The target is ribosome-binding factor A from Thermodesulfovibrio yellowstonii: MQPYKRAQRLKVLLKEEVAEIILHKIKDPRLGFITVTDVELSDDLRIAKVFISVLKTEDRQLTLQILNDAKGFVRSEIAKRLRIKIIPTFEFLFDESIDRGFRIDQLLKEIKKTSEEV

The starting design is a 72-residue minibinder with three helices: PSLMELIEFLAENMHTYSERTYLRLKEKQVEKYRDYLRANEPEKSEAEVEELGRRLNAAMDLILEEMRRQRQ

A model of the two together, with the target as the first chain:
Amino acid sequence: MQPYKRAQRLKVLLKEEVAEIILHKIKDPRLGFITVTDVELSDDLRIAKVFISVLKTEDRQLTLQILNDAKGFVRSEIAKRLRIKIIPTFEFLFDESIDRGFRIDQLLKEIKKTSEEV
Amino acid sequence: PSLMELIEFLAENMHTYSERTYLRLKEKQVEKYRDYLRANEPEKSEAEVEELGRRLNAAMDLILEEMRRQRQ
């Protein structure tokens, strides 16, 4: 497998698995609702920067603290899930590029209408 | 957060995941919301928690349909 294609495949796998670990395996009740927006790998594949978006802006700093305190646990979970020779160390960062909504007015109208028909 | 706040957040971030990843995470997201309600709104009955989870699941299905539509 070529190093470039392995790195791109690893980015995709890490994004998916880290998102699942945060969602399902980190049981801190202070941890709010999060999206993993991107993963960046160092050239040697030893460091993974995980970018997140957080639902409540006021929880941003607490969320980053919880995730970075849990980075050893995340790395351990990745080692169980991926059969790779080098397991990167993780750093969690806030994604500054995602701070405006889409124009999704019609979709939200449909969702609100369905939600109210109980 | 309210159900609508979470739905808006998920909709605004719907492009961050592939359709396959979104489907994989959907049930876990619904269960996280139910767990959130149990921990933070203990006055809600289990029936209310389950209903709000079903509403979130239905909303996530609509978001998935929109993801598919935008990729045609």
């Amino acid at each position: 497998m070529q190093p470039y294609k392995r790195a791109q495949r690893l980015k995709v796998l890490l994004k998916e698995e880290v998102a699942e670990i945060i969602l399902h395996k980190i049981k801190d009740p202070r941890l709010g609702f999060i999206t993993v927006t991107d993963v960046e790998l160092s050239d040697d594949l030893r460091i993974a920067k995980v970018f997140i978006s957080v639902l409540k802006t006021e929880d941003r700093q607490l969320t980053l603290q919880i995730l970075n305190d849990a980075k050893g646990f995340v790395r351990s979970e990745i080692a169980k899930r991926l059969r790779i020779k080098i397991i990167p160390t993780f750093e969690f960062l806030f994604d500054e590029s995602i701070d405006r909504g889409f124009r999704i007015d019609q979709l939200l109208k449909e969702i609100k209408k369905t939600s109210e028909e109980v | 957060p309210s159900l609508m706040e979470l739905i808006e957040f998920l909709a605004e971030n719907m492009h961050t995941y592939s359709e396959r990843t979104y489907l994989r995470l959907k049930e876990k997201q619904v269960e996280k919301y139910r767990d959130y309600l149990r921990a933070n709104e203990p006055e809600k009955s289990e029936a209310e928690v389950e209903e709000l989870g079903r509403r979130l699941n239905a909303a996530m299905d609509l978001i998935l349909e929109e993801m598919r539509r935008q990729r045609q």

The site centres on target F33, T35 and L55, in strands and adjoining loops. One target helix adds K15, E16, A19, E20, L23 and H24, while a further stretch offers hydrophobic F102, I104, L107, L108 and I111. All structures and binding outcomes here are computed predictions, with nothing measured in the laboratory.

## Position 12

Q: Binder E12 rests against target I104. What happens with E to Q at position 12?

A: The calculation favors this candidate, making it the incumbent, the design that the next change builds on. Glutamine keeps the contact, and a neutral amide probably suits a hydrophobic neighbour better than a charge does.

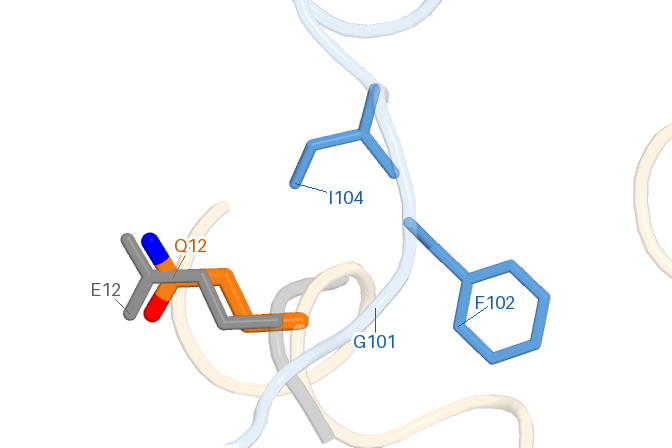
E to Q at position 12 near target G101, F102 and I104, with the old side chain gray, the new one orange and target residues blue. These views use one predicted model apiece and draw its polar contacts as dashes; the text counts only contacts that most of the models share.

## Positions 13 and 28

Q: Binder N13 touches target T35, while binder K28 meets target L23 and H24 and pairs with E20. How do N to P at position 13 and K to R at position 28 fare?

A: They are disfavored. Proline still touches target T35, and arginine hydrogen-bonds to the backbone of target L23 but approaches the target's positive K27. Either charge repulsion or proline straining the helix could be responsible.

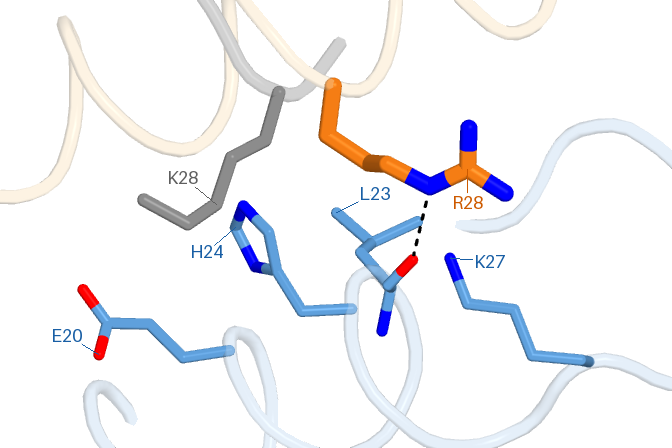
K to R at position 28 with target E20, L23, H24 and K27.

## Positions 8 and 11

Q: Binder E8 lies against target L108, and binder A11 against target I104. What about E to D at position 8 with A to E at position 11?

A: The calculation disfavors the pair. Aspartate hardly reaches target L108. Glutamate bonds to the backbone of target I104, which loses contact with binder Q12. Another charge may be costly on this hydrophobic patch.

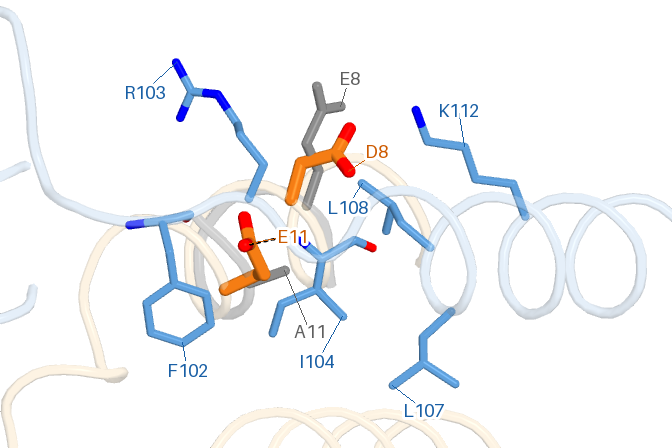
E to D at position 8 and A to E at position 11 near target F102, I104 and L108.

## Positions 8 and 21

Q: Binder E8 contacts target L108, and binder T21 hydrogen-bonds to target E16. What follows from E to K at position 8 and T to I at position 21?

A: This candidate is favored, and both changes carry forward. Lysine stays against target L108, isoleucine touches target E16 without the bond, and binder R24 switches its salt bridge from target E17 to E20, away from target R81. Reduced repulsion may contribute, though neither change can be credited alone.

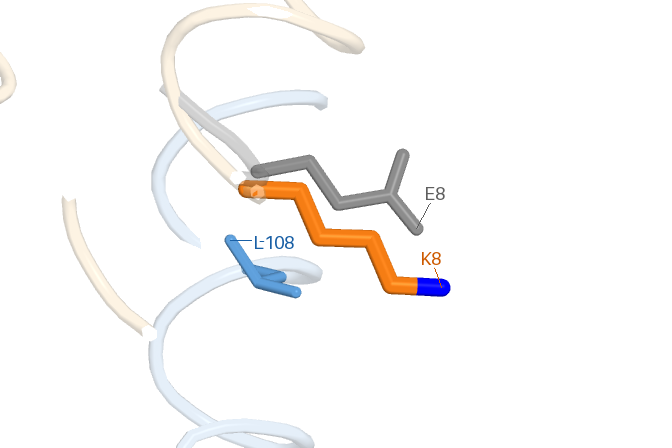
E to K at position 8 beside target L108.

## Positions 7 and 21

Q: Binder I7 sits on target I111, and binder I21 on target E16. How do I to F at position 7 and I to H at position 21 compare?

A: They are disfavored. Phenylalanine reaches target L107, L108 and I111, and histidine hydrogen-bonds to target E16, but binder K8 and Q12 lose their packing. The larger ring may gain contacts at its neighbours' expense.

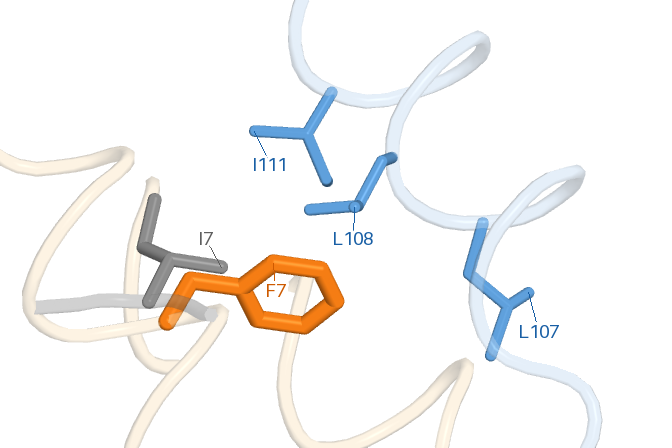
I to F at position 7 among target L107, L108 and I111.

## Positions 24 and 51

Q: Binder R24 forms a salt bridge with target E20, whereas binder E51 has no lasting target contact. What comes of R to V at position 24 and E to D at position 51?

A: The calculation is about indifferent, so the incumbent stays. Valine only grazes target E20, and aspartate remains off the interface. The salt bridge appears to be worth little, as is common where water competes for the charges.

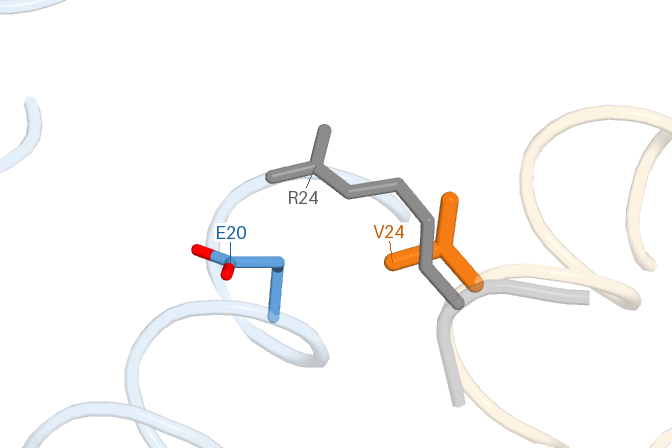
R to V at position 24 beside target E20.

## Positions 17 and 51

Q: Binder Y17 lies across target K15, E16 and A19 and bonds to the backbone of V36, while binder E51 is off the interface. What of Y to Q at position 17 with E to W at position 51?

A: The candidate is strongly disfavored. Glutamine keeps the hydrogen bond but loses the packing, and tryptophan finds no steady partner. The missing ring is the likelier cause, although tryptophan could affect the binder's fold.

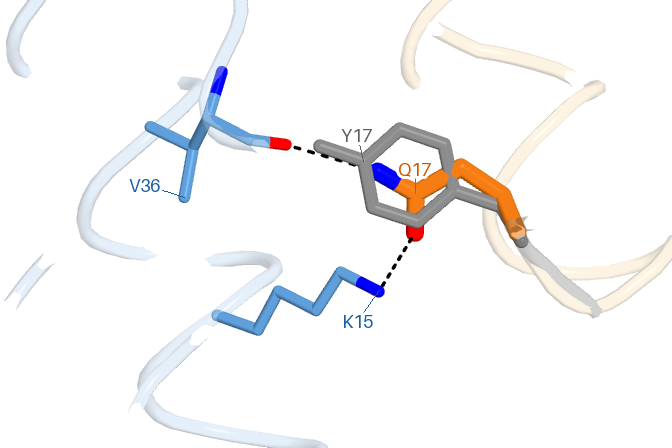
Y to Q at position 17 near target K15 and V36, with the old binder superimposed on the new pose.

## Positions 7 and 21 again

Q: With binder I7 on target I111 and binder I21 on target E16, what do I to G at position 7 and I to V at position 21 bring?

A: The calculation disfavors them. Valine still meets target E16, but glycine loses target I111. Glycine is the more plausible cause, since it removes a hydrophobic side chain and tends to loosen helices.

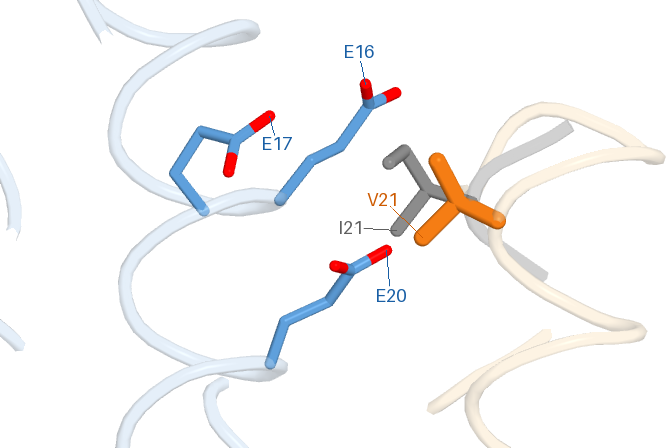
I to V at position 21 near target E16, E17 and E20.

## Positions 4 and 36

Q: Binder M4 spans target I111 and K112, and binder Y36 leans on target F33. Where do M to L at position 4 and Y to L at position 36 lead?

A: To a disfavored candidate. The leucines keep target K112 and F33 respectively, but position 4 no longer reaches target I111, and binder N13 and Q29 lose hydrogen bonds. Shorter, branched side chains may fit these places less well.

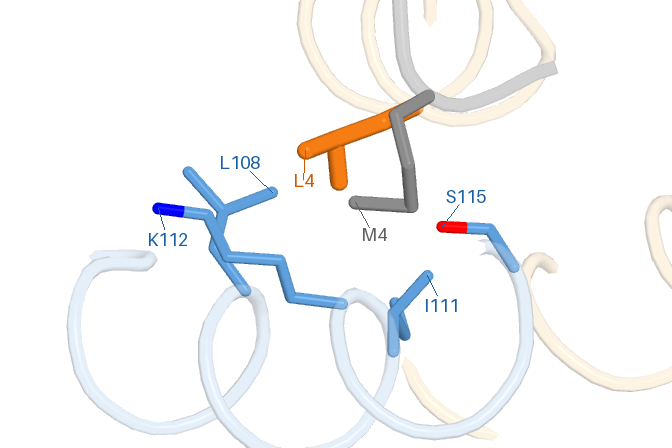
M to L at position 4 with target L108, I111, K112 and S115.

## Positions 9 and 15

Q: Binder F9 nestles among target residues 33 to 35 and 53 to 55. Binder H15 bonds to target D99 and touches F102. What about F to Y at position 9 with H to R at position 15?

A: This pair is disfavored. Tyrosine adds hydrogen bonds to target T35 and S53 but loses I34, while arginine forms a salt bridge with target D99. The new bonds may not repay the cost of stripping water from polar groups.

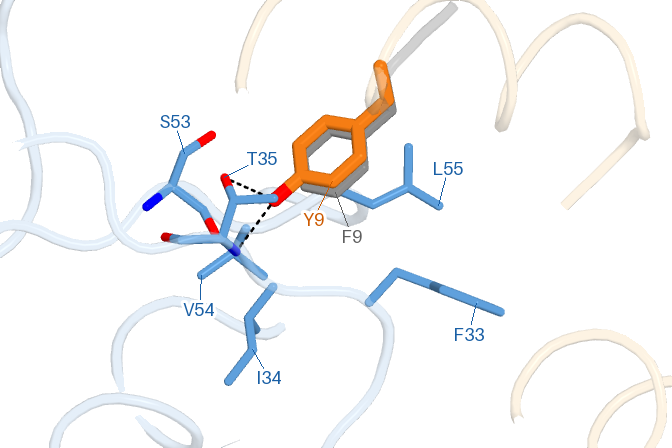
F to Y at position 9 among target F33, I34, T35, S53, V54 and L55.

## Positions 17 and 28

Q: Binder Y17 covers target K15, E16 and A19 and bonds to V36. Binder K28 touches target L23 and H24, close to K27. How do Y to F at position 17 and K to I at position 28 fare?

A: The calculation favors them, and both join the incumbent. Each keeps its packing, while the bond to target V36 and the like-charge encounter with target K27 disappear. Replacing a repelled charge with a hydrophobic group plausibly helps, though this candidate cannot separate the changes.

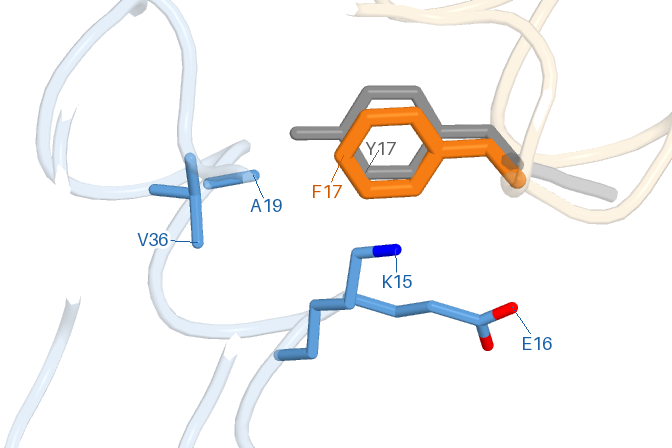
Y to F at position 17 with target K15, E16, A19 and V36.

## Position 14

Q: Binder M14, in a loop, touches target T35. What does M to R at position 14 do?

A: It is strongly disfavored. No reliable bound arrangement emerges, so the new contacts are unknown. One possibility is that this spot cannot accommodate a large charged group.

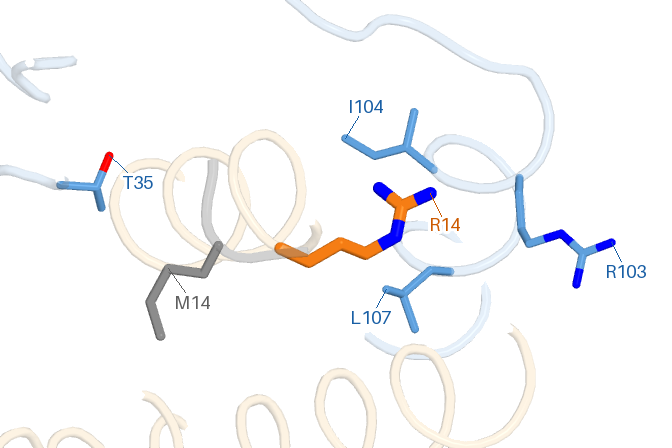
M to R at position 14 with target T35, R103, I104 and L107.

## Position 67

Q: Binder M67 rests on target F102. What is the effect of M to L at position 67?

A: It is essentially a tie, and methionine stays. Leucine has no steady target contact, but binder I63 gains target I111, which may offset the loss.

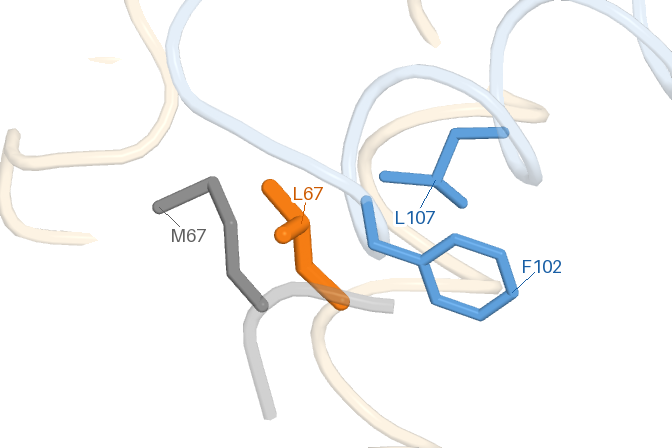
M to L at position 67 near target F102 and L107.

## Positions 1 and 11

Q: Binder P1 meets target F33 and L55, while binder A11 just brushes target F102 and I104. What follows from P to V at position 1 and A to I at position 11?

A: The calculation disfavors them by a wide margin. Valine adds target K56, and isoleucine reaches target I104, L107 and L108, but binder N13 loses its packing against target T35 and T37. Extra bulk may shift the binder off the central strand.

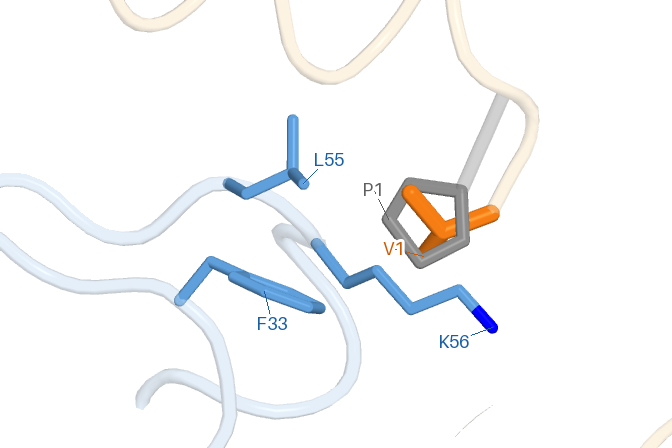
P to V at position 1 with target F33, L55 and K56.

## Positions 29 and 70

Q: Binder Q29 touches target L23 and bonds to the backbone of I34. Binder Q70 lies against target F102 and R103, bonding to the latter's backbone. What of Q to Y at position 29 and Q to R at position 70?

A: Together they are heavily disfavored. The backbone bonds survive and tyrosine adds target F33, but position 70 loses its packing, and binder M4, K8 and N13 each give up contact. Such scattered losses suggest that the whole binder sits differently.

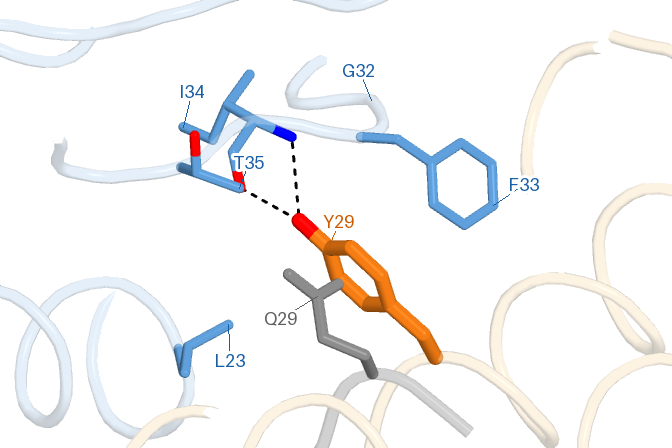
Q to Y at position 29 near target L23, F33 and I34.

## Positions 17 and 54

Q: Binder F17 covers target K15, E16 and A19, and binder R54 makes no steady target contact. How do F to Y at position 17 and R to K at position 54 compare?

A: They come out about level, and the incumbent remains. Tyrosine restores the bond to target V36, and lysine stays off the interface. The hydroxyl seems dispensable, which points to isoleucine at position 28 as the likelier source of the earlier gain.

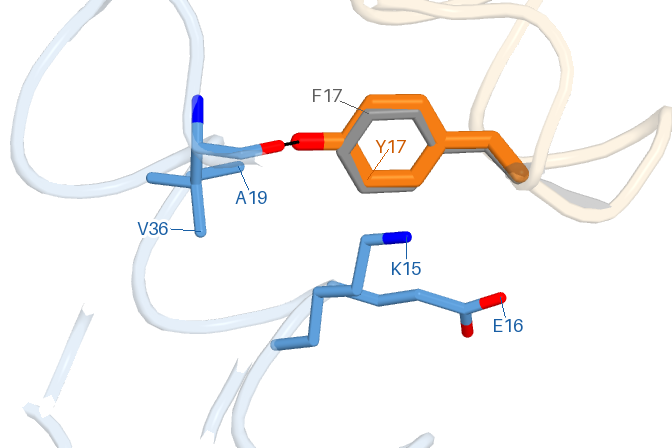
F to Y at position 17 with target K15, E16, A19 and V36.

## What the predictions favor

The best design carries E to K at position 8, E to Q at position 12, Y to F at position 17, T to I at position 21 and K to I at position 28. The calculation strongly favors it over the start, and its interface is predicted with confidence.

Its sequence is: PSLMELIKFLAQNMHTFSERIYLRLKEIQVEKYRDYLRANEPEKSEAEVEELGRRLNAAMDLILEEMRRQRQ

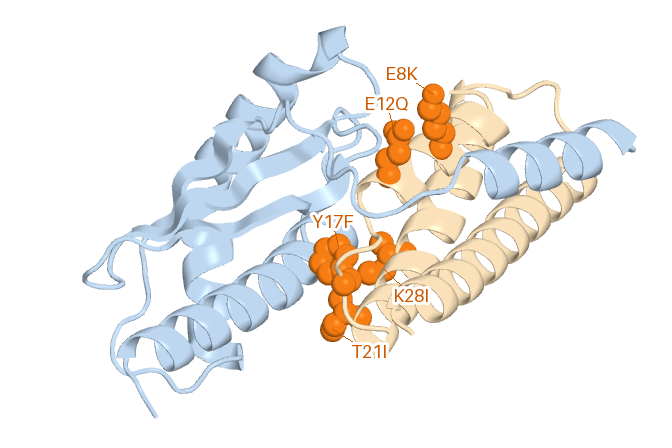
The final complex, with the target pale blue, the binder pale orange and side chains that differ from the start as orange spheres.

At the centre of the site, the predictions favor binder F9 between the target's strands and binder M14 against target T35, with binder N13 and Q29 supplying hydrogen bonds. Along the target helix from K15 to H24, they favor an aromatic ring at binder position 17 and designs with isoleucine at 21 and 28, while the salt bridge from position 24 looks optional. Facing target I104 to I111, the preferred designs keep binder M4, I7 and a small A11, with lysine at 8 and neutral glutamine at 12.

The clearest predicted thing to avoid is arginine at binder position 14. Paired changes also caution, less certainly, against losing the ring at 17, enlarging 7, 11 or 29, and putting glycine or proline into the first helix. On this target, the calculation tends to favor preserving well-fitted hydrophobic packing over adding hydrogen bonds or bulk.